# Refining a Nanobody Against a DUF4352 Domain

The nanobody in this study covered a patch of β-strands and adjoining loops on a DUF4352 domain-containing protein from Eubacteriales, where exposed hydrophobic side chains lay among polar and charged ones. All structures and outcomes described here were computed predictions, and none was measured experimentally.

Target sequence: MLEKVGFELGEKKYVCISVRSTNGKPFDVTSAKYVLRNGEQEENLGTCEIMQKSDTETLLSALIQPMIKGGSYTLEFTYEIPPEILKHEVRIYVS

Starting nanobody: QVQLQESGGGLVQPGGSLRLSCAASGTNLGKHLVGWYRQAPGKERELVASIFSAGPTEYAESVEGRFTISRDNVKNTLYLQMNSLKPEDTAMYYCRDLSTKSWGQGTQVTVSS

Modelled complex:
Amino acid sequence: MLEKVGFELGEKKYVCISVRSTNGKPFDVTSAKYVLRNGEQEENLGTCEIMQKSDTETLLSALIQPMIKGGSYTLEFTYEIPPEILKHEVRIYVS
Amino acid sequence: QVQLQESGGGLVQPGGSLRLSCAASGTNLGKHLVGWYRQAPGKERELVASIFSAGPTEYAESVEGRFTISRDNVKNTLYLQMNSLKPEDTAMYYCRDLSTKSWGQGTQVTVSS
């Protein structure tokens, strides 16, 4: 089952994902960005706030305000832990 | 030059309260991702509470409901109100401006009966 986050139309709030070390080794997220899409339409994009909670856990956050009730929204995170470039997608539903 | 100065730590009994302050210069805490970290003896530094740039707050599960982070943008000061303190809250507490990656020097909080 895909990860989902709910909005009421007109809400502007943070959506966050947690990045954790799977081998216990420290890591550093050097950049993070997001794209909010409704279908193929990019409605909003920007840079994430990167909140290092510990050496092994970092929270990436996107402040979004989906403008279309119902839509087929996805929120895609792209972040770097050099040399890797990683992606994560969240479903958004707007009621 | 960014400077963060913590104060308000001390010795307190279990169940007690303390309020930590972090006075900032050379940065604008009101527009940044900011937070309080703590480091207990023998442990890694961990985030306790934070305020996102747009204002929402987040808390470590271990302190939620007991700690309240806030800021005064006029005084350029970050606060941590700590209630219902427990021995496991004993640590050095640090203010951090995550947008500039700046740290304060820390203030000791000791909870002991």
């Amino acid at each position: 089952m895909l990860e989902k986050v709910g909005f009421e139309l007109g809400e502007k709030k943070y959506v966050c994902i947690s990045v954790r070390s799977t081998n216990g080794k420290p890591f550093d997220v050097t950049s993070a960005k997001y794209v909010l899409r409704n279908g193929e339409q990019e409605e909003n994009l920007g840079t994430c706030e990167i909140m290092q909670k510990s050496d092994t856990e970092t929270l990436l956050s996107a402040l979004i305000q989906p403008m279309i009730k119902g839509g087929s929204y996805t929120l895609e995170f792209t972040y770097e832990i050099p040399p890797e470039i990683l992606k994560h997608e969240v479903r958004i539903y707007v009621s | 030059q960014v400077q963060l100065q913590e104060s308000g730590g001390g010795l307190v009994q279990p169940g007690g309260s303390l309020r930590l302050s972090c006075a900032a210069s050379g940065t604008n805490l009101g527009k940044h991702l900011v937070g309080w970290y703590r480091q207990a003896p023998g442990k890694e530094r961990e985030l306790v509470a934070s305020i996102f740039s747009a204002g929402p707050t987040e808390y470590a599960e271990s302190v939620e409901g007991r700690f309240t982070i806030s800021r005064d943008n006029v005084k350029n000061t970050l606060y941590l109100q700590m209630n219902s303190l427990k021995p496991e809250d004993t640590a050095m507490y640090y203010c951090r401006d995550l947008s500039t990656k700046s740290w304060g020097q820390g203030t000791q909080v000791t909870v002991s009966s």

Residues are numbered sequentially along each chain, without an antibody numbering scheme. Initially, the binder's Leu33 (CDR1), Leu47 (framework), Phe52 and Glu58 (CDR2), and Leu98 (CDR3) gathered around target Met51. CDR2 also met target Tyr14 and Glu49, while framework Tyr37 and Leu47 hydrogen-bonded to the backbone of target Gln52 and Lys53, respectively. Every swap was made in the best binder so far, called the reference.

## 1. Ala54→Gly + Arg96→Asn

When Ala54→Gly + Arg96→Asn was assessed, the design was predicted to bind far less strongly than the reference. In CDR2, Ala54 had rested against target Tyr14 and made a backbone hydrogen bond to it, while Arg96 in CDR3 had only grazed target Gln52. No reliable binding geometry emerged. Glycine may have loosened the loop, but the swaps were not tested separately.

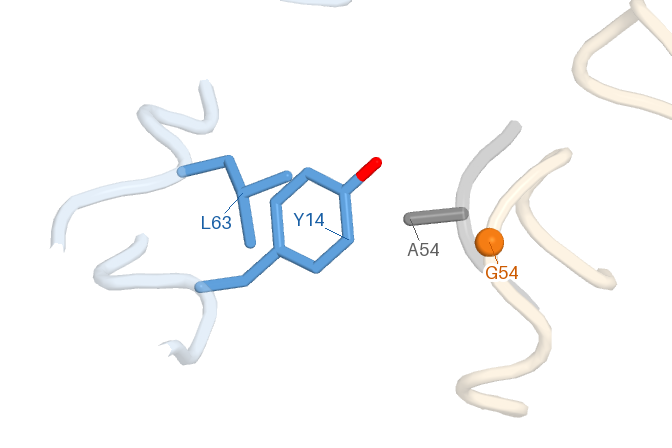
Ala54→Gly is overlaid on the earlier pose, with the old side chain gray, the new residue orange, and target Tyr14 and Leu63 blue. Dashes in these pictures mark polar contacts in a single prediction; the text goes by what most predictions agree on, which may be fewer bonds.

## 2. Ser53→Asn + Leu98→Met

The binder with Ser53→Asn + Leu98→Met was predicted to underperform the reference by a wide margin. Ser53 in CDR2 had hydrogen-bonded to target Glu49 through its side chain and backbone, and binder Leu98 had leaned on target Met51. The variant could not be placed with confidence, leaving its contacts uncertain and neither swap individually accountable.

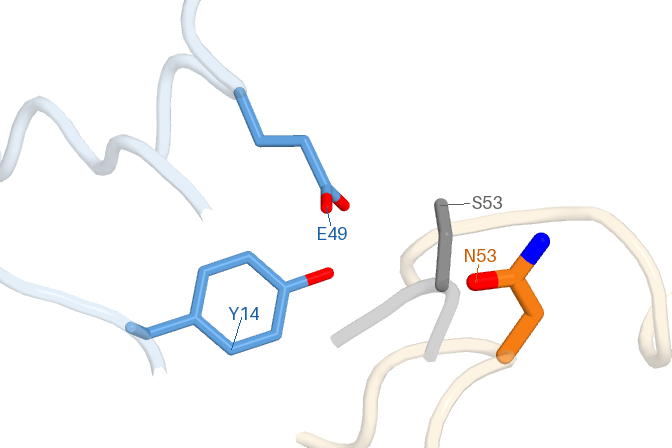
Ser53→Asn is overlaid on the earlier pose beside target Tyr14 and Glu49.

## 3. Ala54→Asn + Pro56→Asp

For Ala54→Asn + Pro56→Asp, the computed result was a large loss in binding relative to the reference. Both original CDR2 residues had lain against target Tyr14, and the variant yielded no dependable complex. Polar replacements may have suited the aromatic ring poorly, and removing proline may also have relaxed the loop.

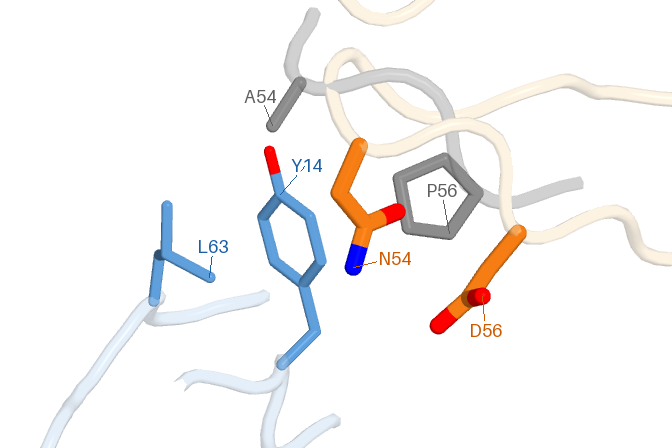
Ala54→Asn + Pro56→Asp is shown with target Tyr14 and Leu63.

## 4. Ser53→Thr + Glu58→His

The Ser53→Thr + Glu58→His design was predicted to bind far more strongly than the reference, and it became the new reference. Binder Thr53 kept the hydrogen bonds to target Glu49, added packing against it, and hydrogen-bonded to target Tyr14. Binder His58 lay against target Met51, as glutamate had. Threonine retains serine's hydroxyl while adding a methyl group, which plausibly improved the fit, but removing the charge at position 58 could also have helped.

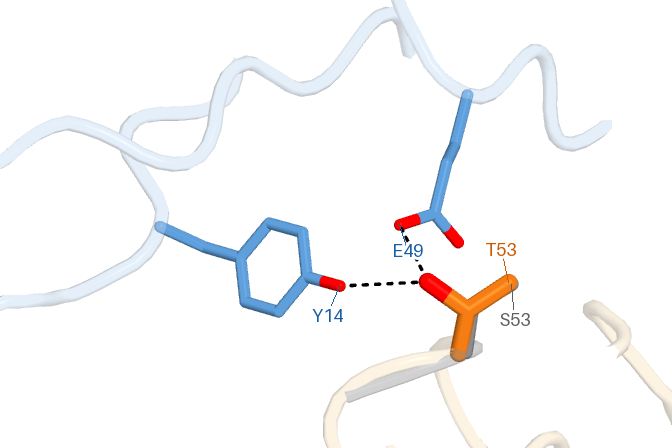
Ser53→Thr is shown with target Tyr14 and Glu49.

## 5. Ala54→Gln

The binder with Ala54→Gln underperformed the reference in the prediction. Glutamine preserved the packing and backbone hydrogen bond with target Tyr14 and also reached target Leu63, so the contacts alone did not explain the loss. Confining a long, flexible, polar side chain may have cost more than the extra contact returned.

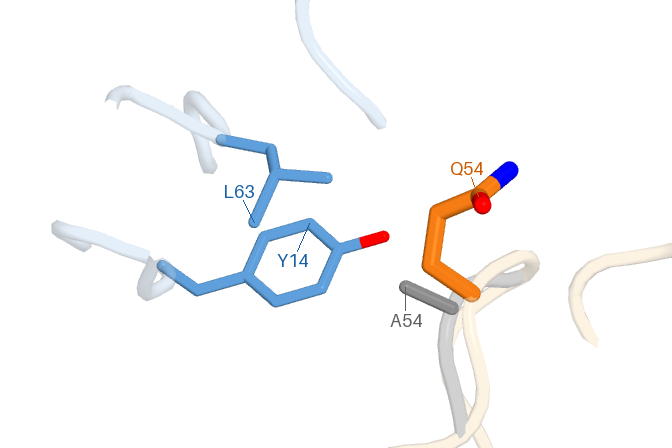
Ala54→Gln appears beside target Tyr14 and Leu63.

## 6. Leu98→Thr

Modelled binding for Leu98→Thr showed a large loss relative to the reference. The CDR3 leucine had pressed against target Met51, whereas threonine merely brushed target Ile50. The shorter, more polar side chain apparently could not supply the same hydrophobic cover for the methionine.

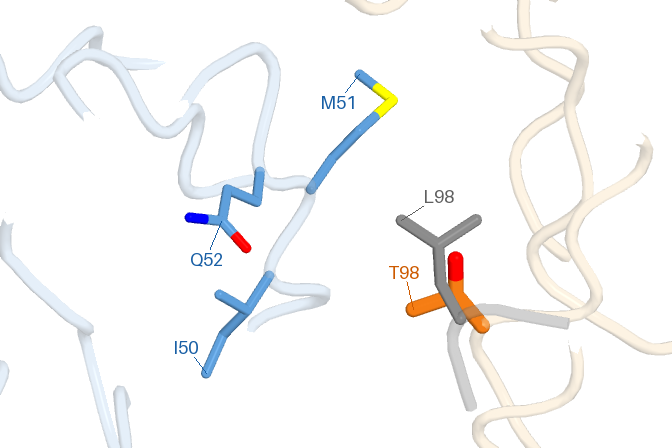
Leu98→Thr is shown with target Ile50, Met51 and Gln52.

## 7. Phe52→Tyr

With Phe52→Tyr, the design was predicted to bind more strongly than the reference, and the swap was carried forward. The CDR2 ring still nestled among target Tyr14, Glu49, Met51 and Ser61, and it now hydrogen-bonded to that serine. Binder Ser50 also came into contact with target Met51. The likely advantage was that tyrosine offered a hydroxyl to a nearby polar partner without sacrificing aromatic packing.

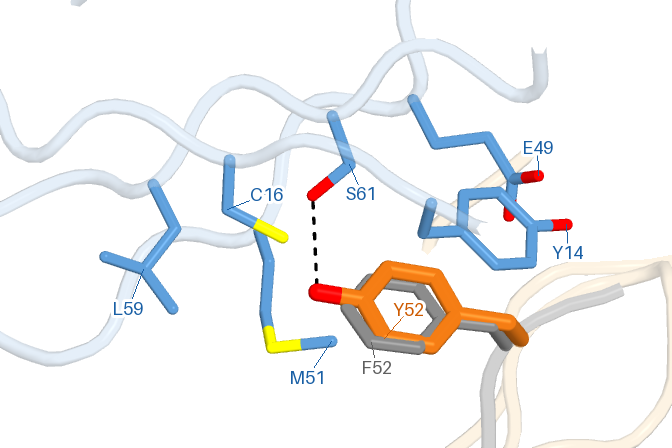
Phe52→Tyr is shown among target Tyr14, Glu49, Met51 and Ser61.

## 8. His58→Trp

The binder with His58→Trp roughly matched the reference in predicted binding, so histidine stayed. The larger CDR2 ring kept contact with target Met51 and extended to target Lys53 and Leu59, but binder Ser50 lost its contact with the methionine. These changes may have offset each other.

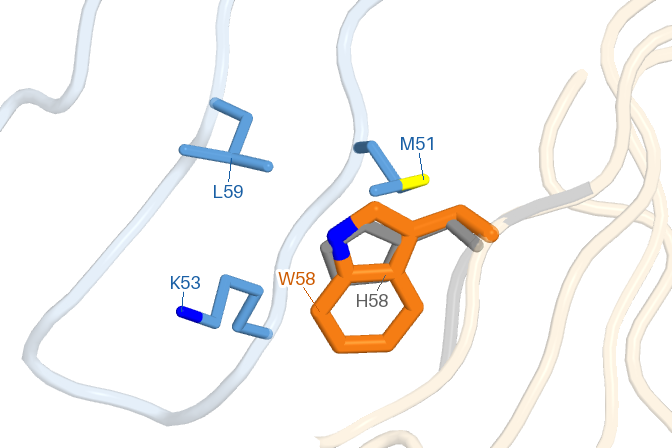
His58→Trp appears with target Met51, Lys53 and Leu59.

## 9. Thr53→Leu

For Thr53→Leu, the predicted result was a large loss in binding against the reference. Binder Thr53 had hydrogen-bonded to target Tyr14 and Glu49, and with leucine no trustworthy arrangement was found. A bulkier side chain lacking a hydroxyl was probably a poor neighbor for the glutamate's carboxylate.

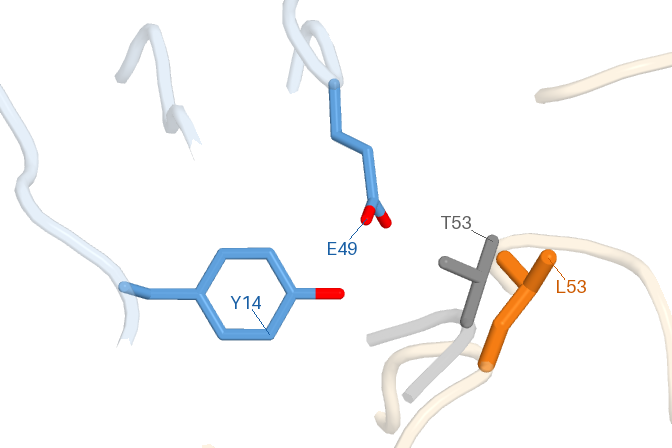
Thr53→Leu is overlaid on the earlier pose near target Tyr14 and Glu49.

## 10. Ala54→Asn

Assessed alone, Ala54→Asn gave a design expected to bind far less strongly than the reference. Asparagine touched target Leu63 but gave up both the packing and the backbone hydrogen bond with target Tyr14. Glutamine had kept those interactions and suffered less, suggesting that this part of CDR2 needed to stay seated on the tyrosine.

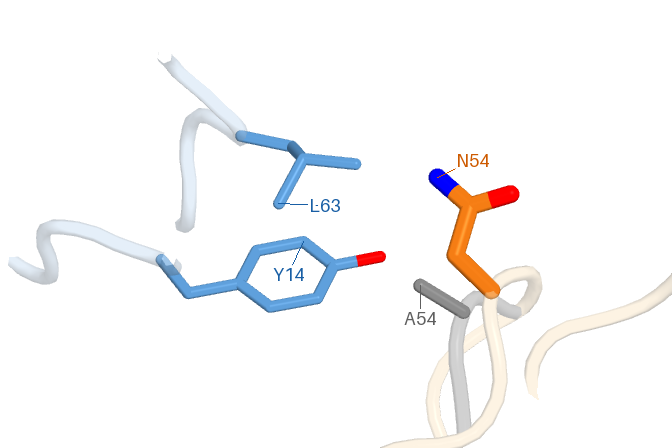
Ala54→Asn is shown beside target Tyr14 and Leu63.

## 11. Ser50→Ala

The binder with Ser50→Ala was predicted to outbind the reference and took its place. Both serine and alanine at this CDR2 position contacted target Met51, so no new partner accounted for the gain. One reasonable inference was that alanine avoided the cost of burying a hydroxyl against a nonpolar side chain.

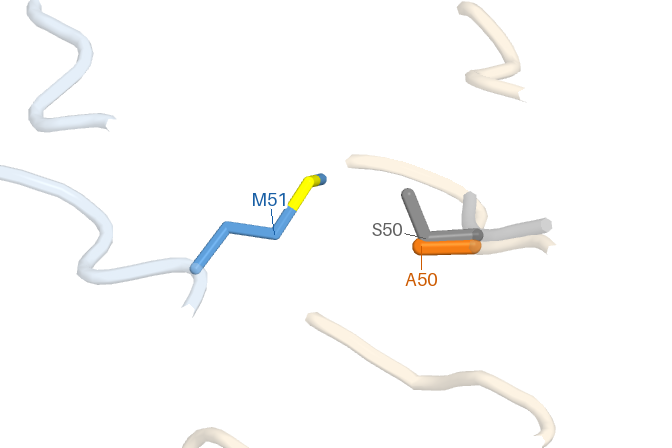
Ser50→Ala is shown with target Met51.

## 12. Thr53→Asn

The Thr53→Asn design was computed to bind far less strongly than the reference. The hydrogen bonds to target Glu49 disappeared, leaving asparagine with only a glancing contact to target Tyr14. Neighboring binder Ala54 also lost its backbone hydrogen bond to that tyrosine. Polarity alone seemed insufficient here, and the size and placement of the polar group probably mattered as well.

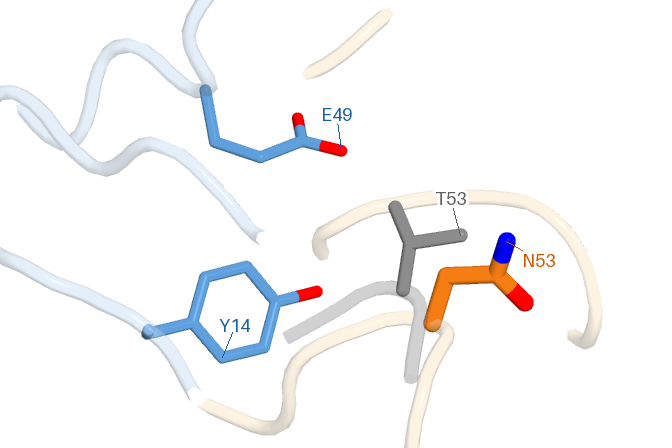
Thr53→Asn appears with target Tyr14 and Glu49.

## 13. Leu98→Asn

The binder with Leu98→Asn was predicted to underperform the reference. Leucine's packing against target Met51 gave way to faint contacts with target Ile50, Met51 and Gln52. A salt bridge formed between binder Lys101 and target Asp28. It may explain why the loss was milder than with threonine, although it apparently could not replace the hydrophobic contact.

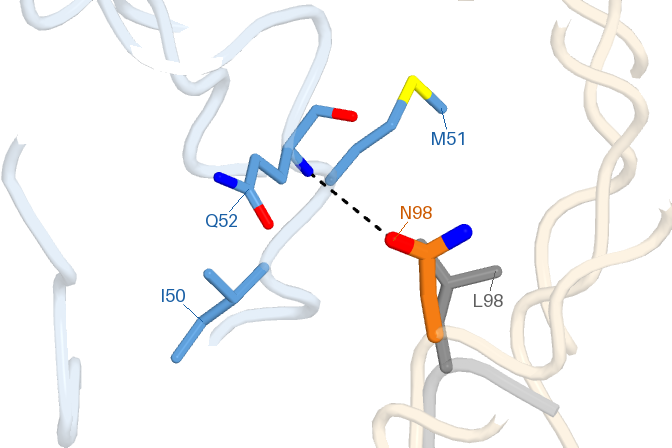
Leu98→Asn is shown near target Ile50, Met51 and Gln52.

## 14. Ala50→Val + Leu98→Val

Binding was modelled for Ala50→Val + Leu98→Val, and the result was a large loss relative to the reference. Both original residues had touched target Met51, and the variant had no convincing placement. Valine may have crowded binder position 50 or fallen short at position 98. These effects could not be separated, but keeping both positions hydrophobic was not enough.

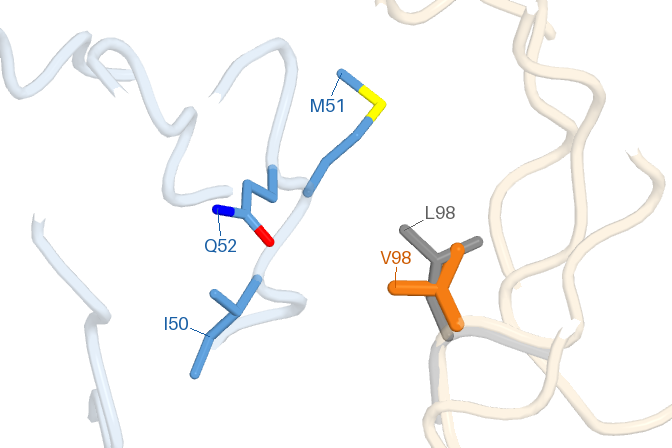
Leu98→Val is shown with target Ile50, Met51 and Gln52.

## 15. Leu33→Pro

With Leu33→Pro, the design was predicted to bind far less strongly than the reference. The CDR1 leucine had spanned target Glu49 and Met51, whereas proline reached only the glutamate. Lost cover for the methionine was a likely cause, and proline's constrained backbone may have added strain.

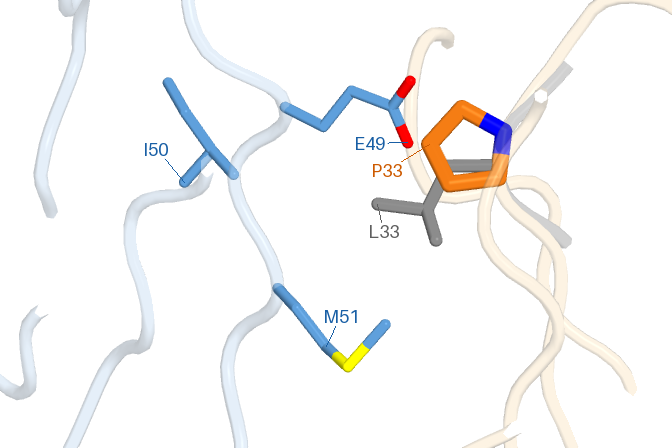
Leu33→Pro appears beside target Glu49, Ile50 and Met51.

## 16. Leu33→Ile + Leu98→Asn

The binder with Leu33→Ile + Leu98→Asn fell far below the reference in predicted binding. Binder Ile33 retained target Met51 but lost target Glu49, while binder positions 52 and 98 both stopped packing against the methionine. In exchange, binder Asn98 hydrogen-bonded to the backbone of target Gln52, binder Tyr37 settled against that glutamine, and binder Lys101 formed a salt bridge with target Asp28. The loss exceeded that of Leu98→Asn alone, suggesting that isoleucine added a penalty in this combination.

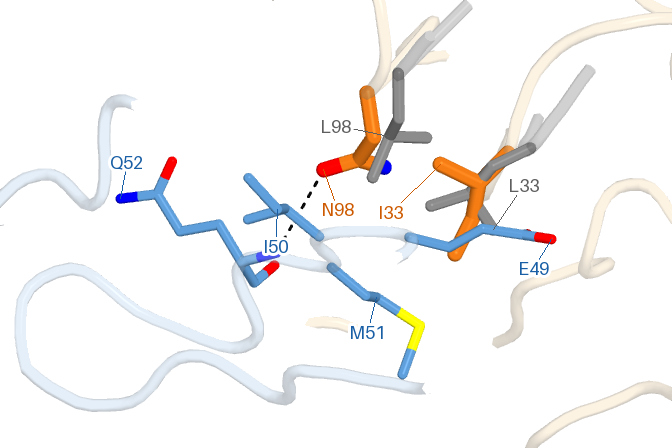
Leu33→Ile + Leu98→Asn is shown with target Glu49, Ile50, Met51 and Gln52.

## 17. Thr53→Tyr

For Thr53→Tyr, computed binding showed a large loss relative to the reference. Tyrosine forfeited the hydrogen bonds to target Glu49 and only skimmed that residue and target Tyr14 and Leu63. Binder Ala54 again lost its backbone hydrogen bond to target Tyr14. A hydroxyl at the far end of a ring apparently could not stand in for one close to the backbone.

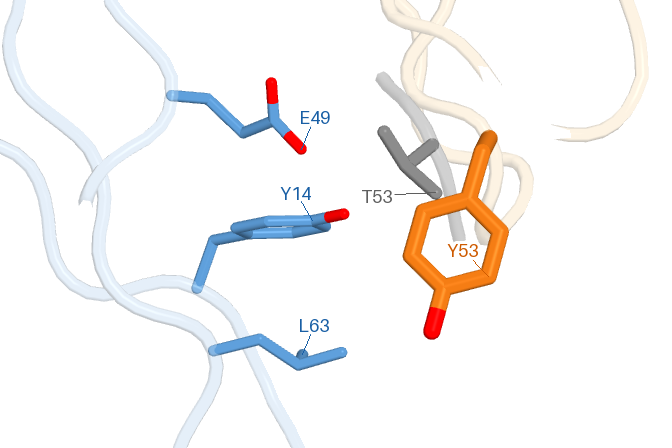
Thr53→Tyr appears with target Tyr14, Glu49 and Leu63.

## 18. Tyr52→Ala

The Tyr52→Ala design was expected to bind far less strongly than the reference. Alanine still touched target Tyr14, but the packing with target Glu49, Met51 and Ser61 vanished, along with the hydrogen bond to the serine. Removing the ring probably left a gap in the middle of the interface.

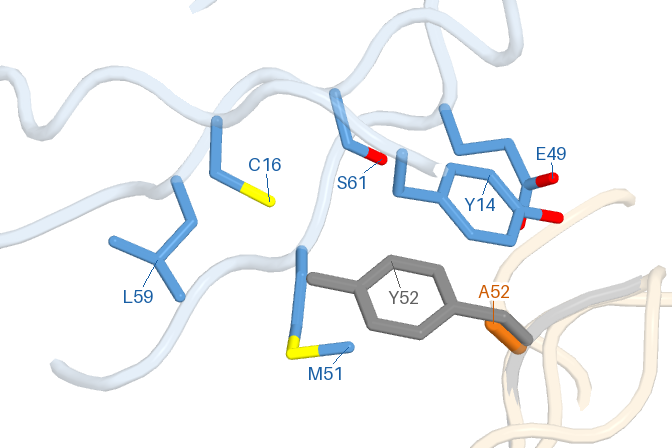
Tyr52→Ala is shown among target Tyr14, Glu49, Met51 and Ser61.

## 19. Leu33→Phe

The binder with Leu33→Phe was predicted to underperform the reference. Phenylalanine kept the contacts with target Glu49 and Met51 and added target Ile50, but binder Ala50 lost touch with the methionine. The larger ring may have gained its own contact at the expense of the surrounding fit.

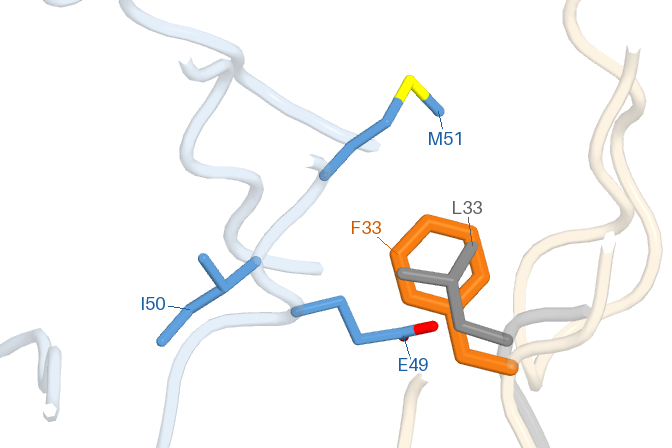
Leu33→Phe is shown beside target Glu49, Ile50 and Met51.

## The resulting nanobody

The best binder overall was design 11, carrying Ser50→Ala + Phe52→Tyr + Ser53→Thr + Glu58→His, all in CDR2. It was predicted to bind far more strongly than the starting nanobody, and its interface was modelled with confidence. Its Thr53 still hydrogen-bonded to target Glu49, although the bond to target Tyr14 seen in design 4 was absent.

Final sequence: QVQLQESGGGLVQPGGSLRLSCAASGTNLGKHLVGWYRQAPGKERELVAAIYTAGPTHYAESVEGRFTISRDNVKNTLYLQMNSLKPEDTAMYYCRDLSTKSWGQGTQVTVSS

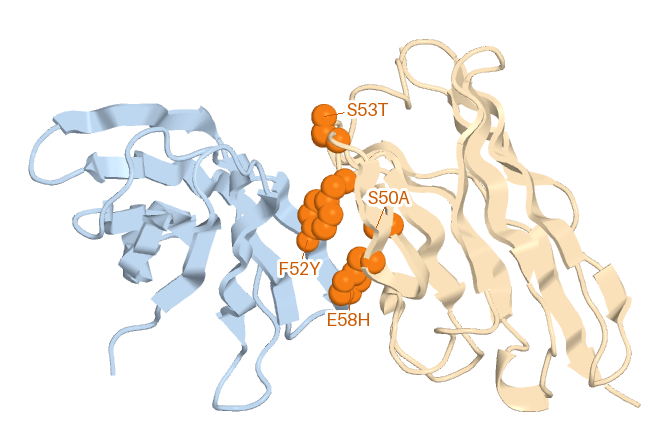
The final complex shows the target in pale blue and the binder in pale orange, with side chains that differ from the start as orange spheres.

## What this target wants from a binder

The predictions favored a closely fitted, largely nonpolar enclosure around target Met51, with leucine at binder positions 33 and 98 and alanine at 50. Position 52 did best with tyrosine, which combined broad packing with a hydrogen bond to target Ser61, while position 58 accepted histidine or tryptophan about equally. Framework Tyr37 and Leu47 held the target's backbone in both the starting and final complexes, but were never varied.

Beside target Glu49 and Tyr14, the predictions favored compact residues: a small hydroxyl-bearing side chain at binder position 53, threonine in the best design, and alanine at 54. Binder Pro56 also lay against the tyrosine, though it was changed only in a paired swap.

The swaps to avoid, according to the predictions, were bulky or amide side chains at binder position 53, amides at 54, removal of the ring at 52, short polar residues at 98, and proline or phenylalanine at 33. Extra peripheral contacts brought no predicted gain when the packing around target Met51 was disturbed.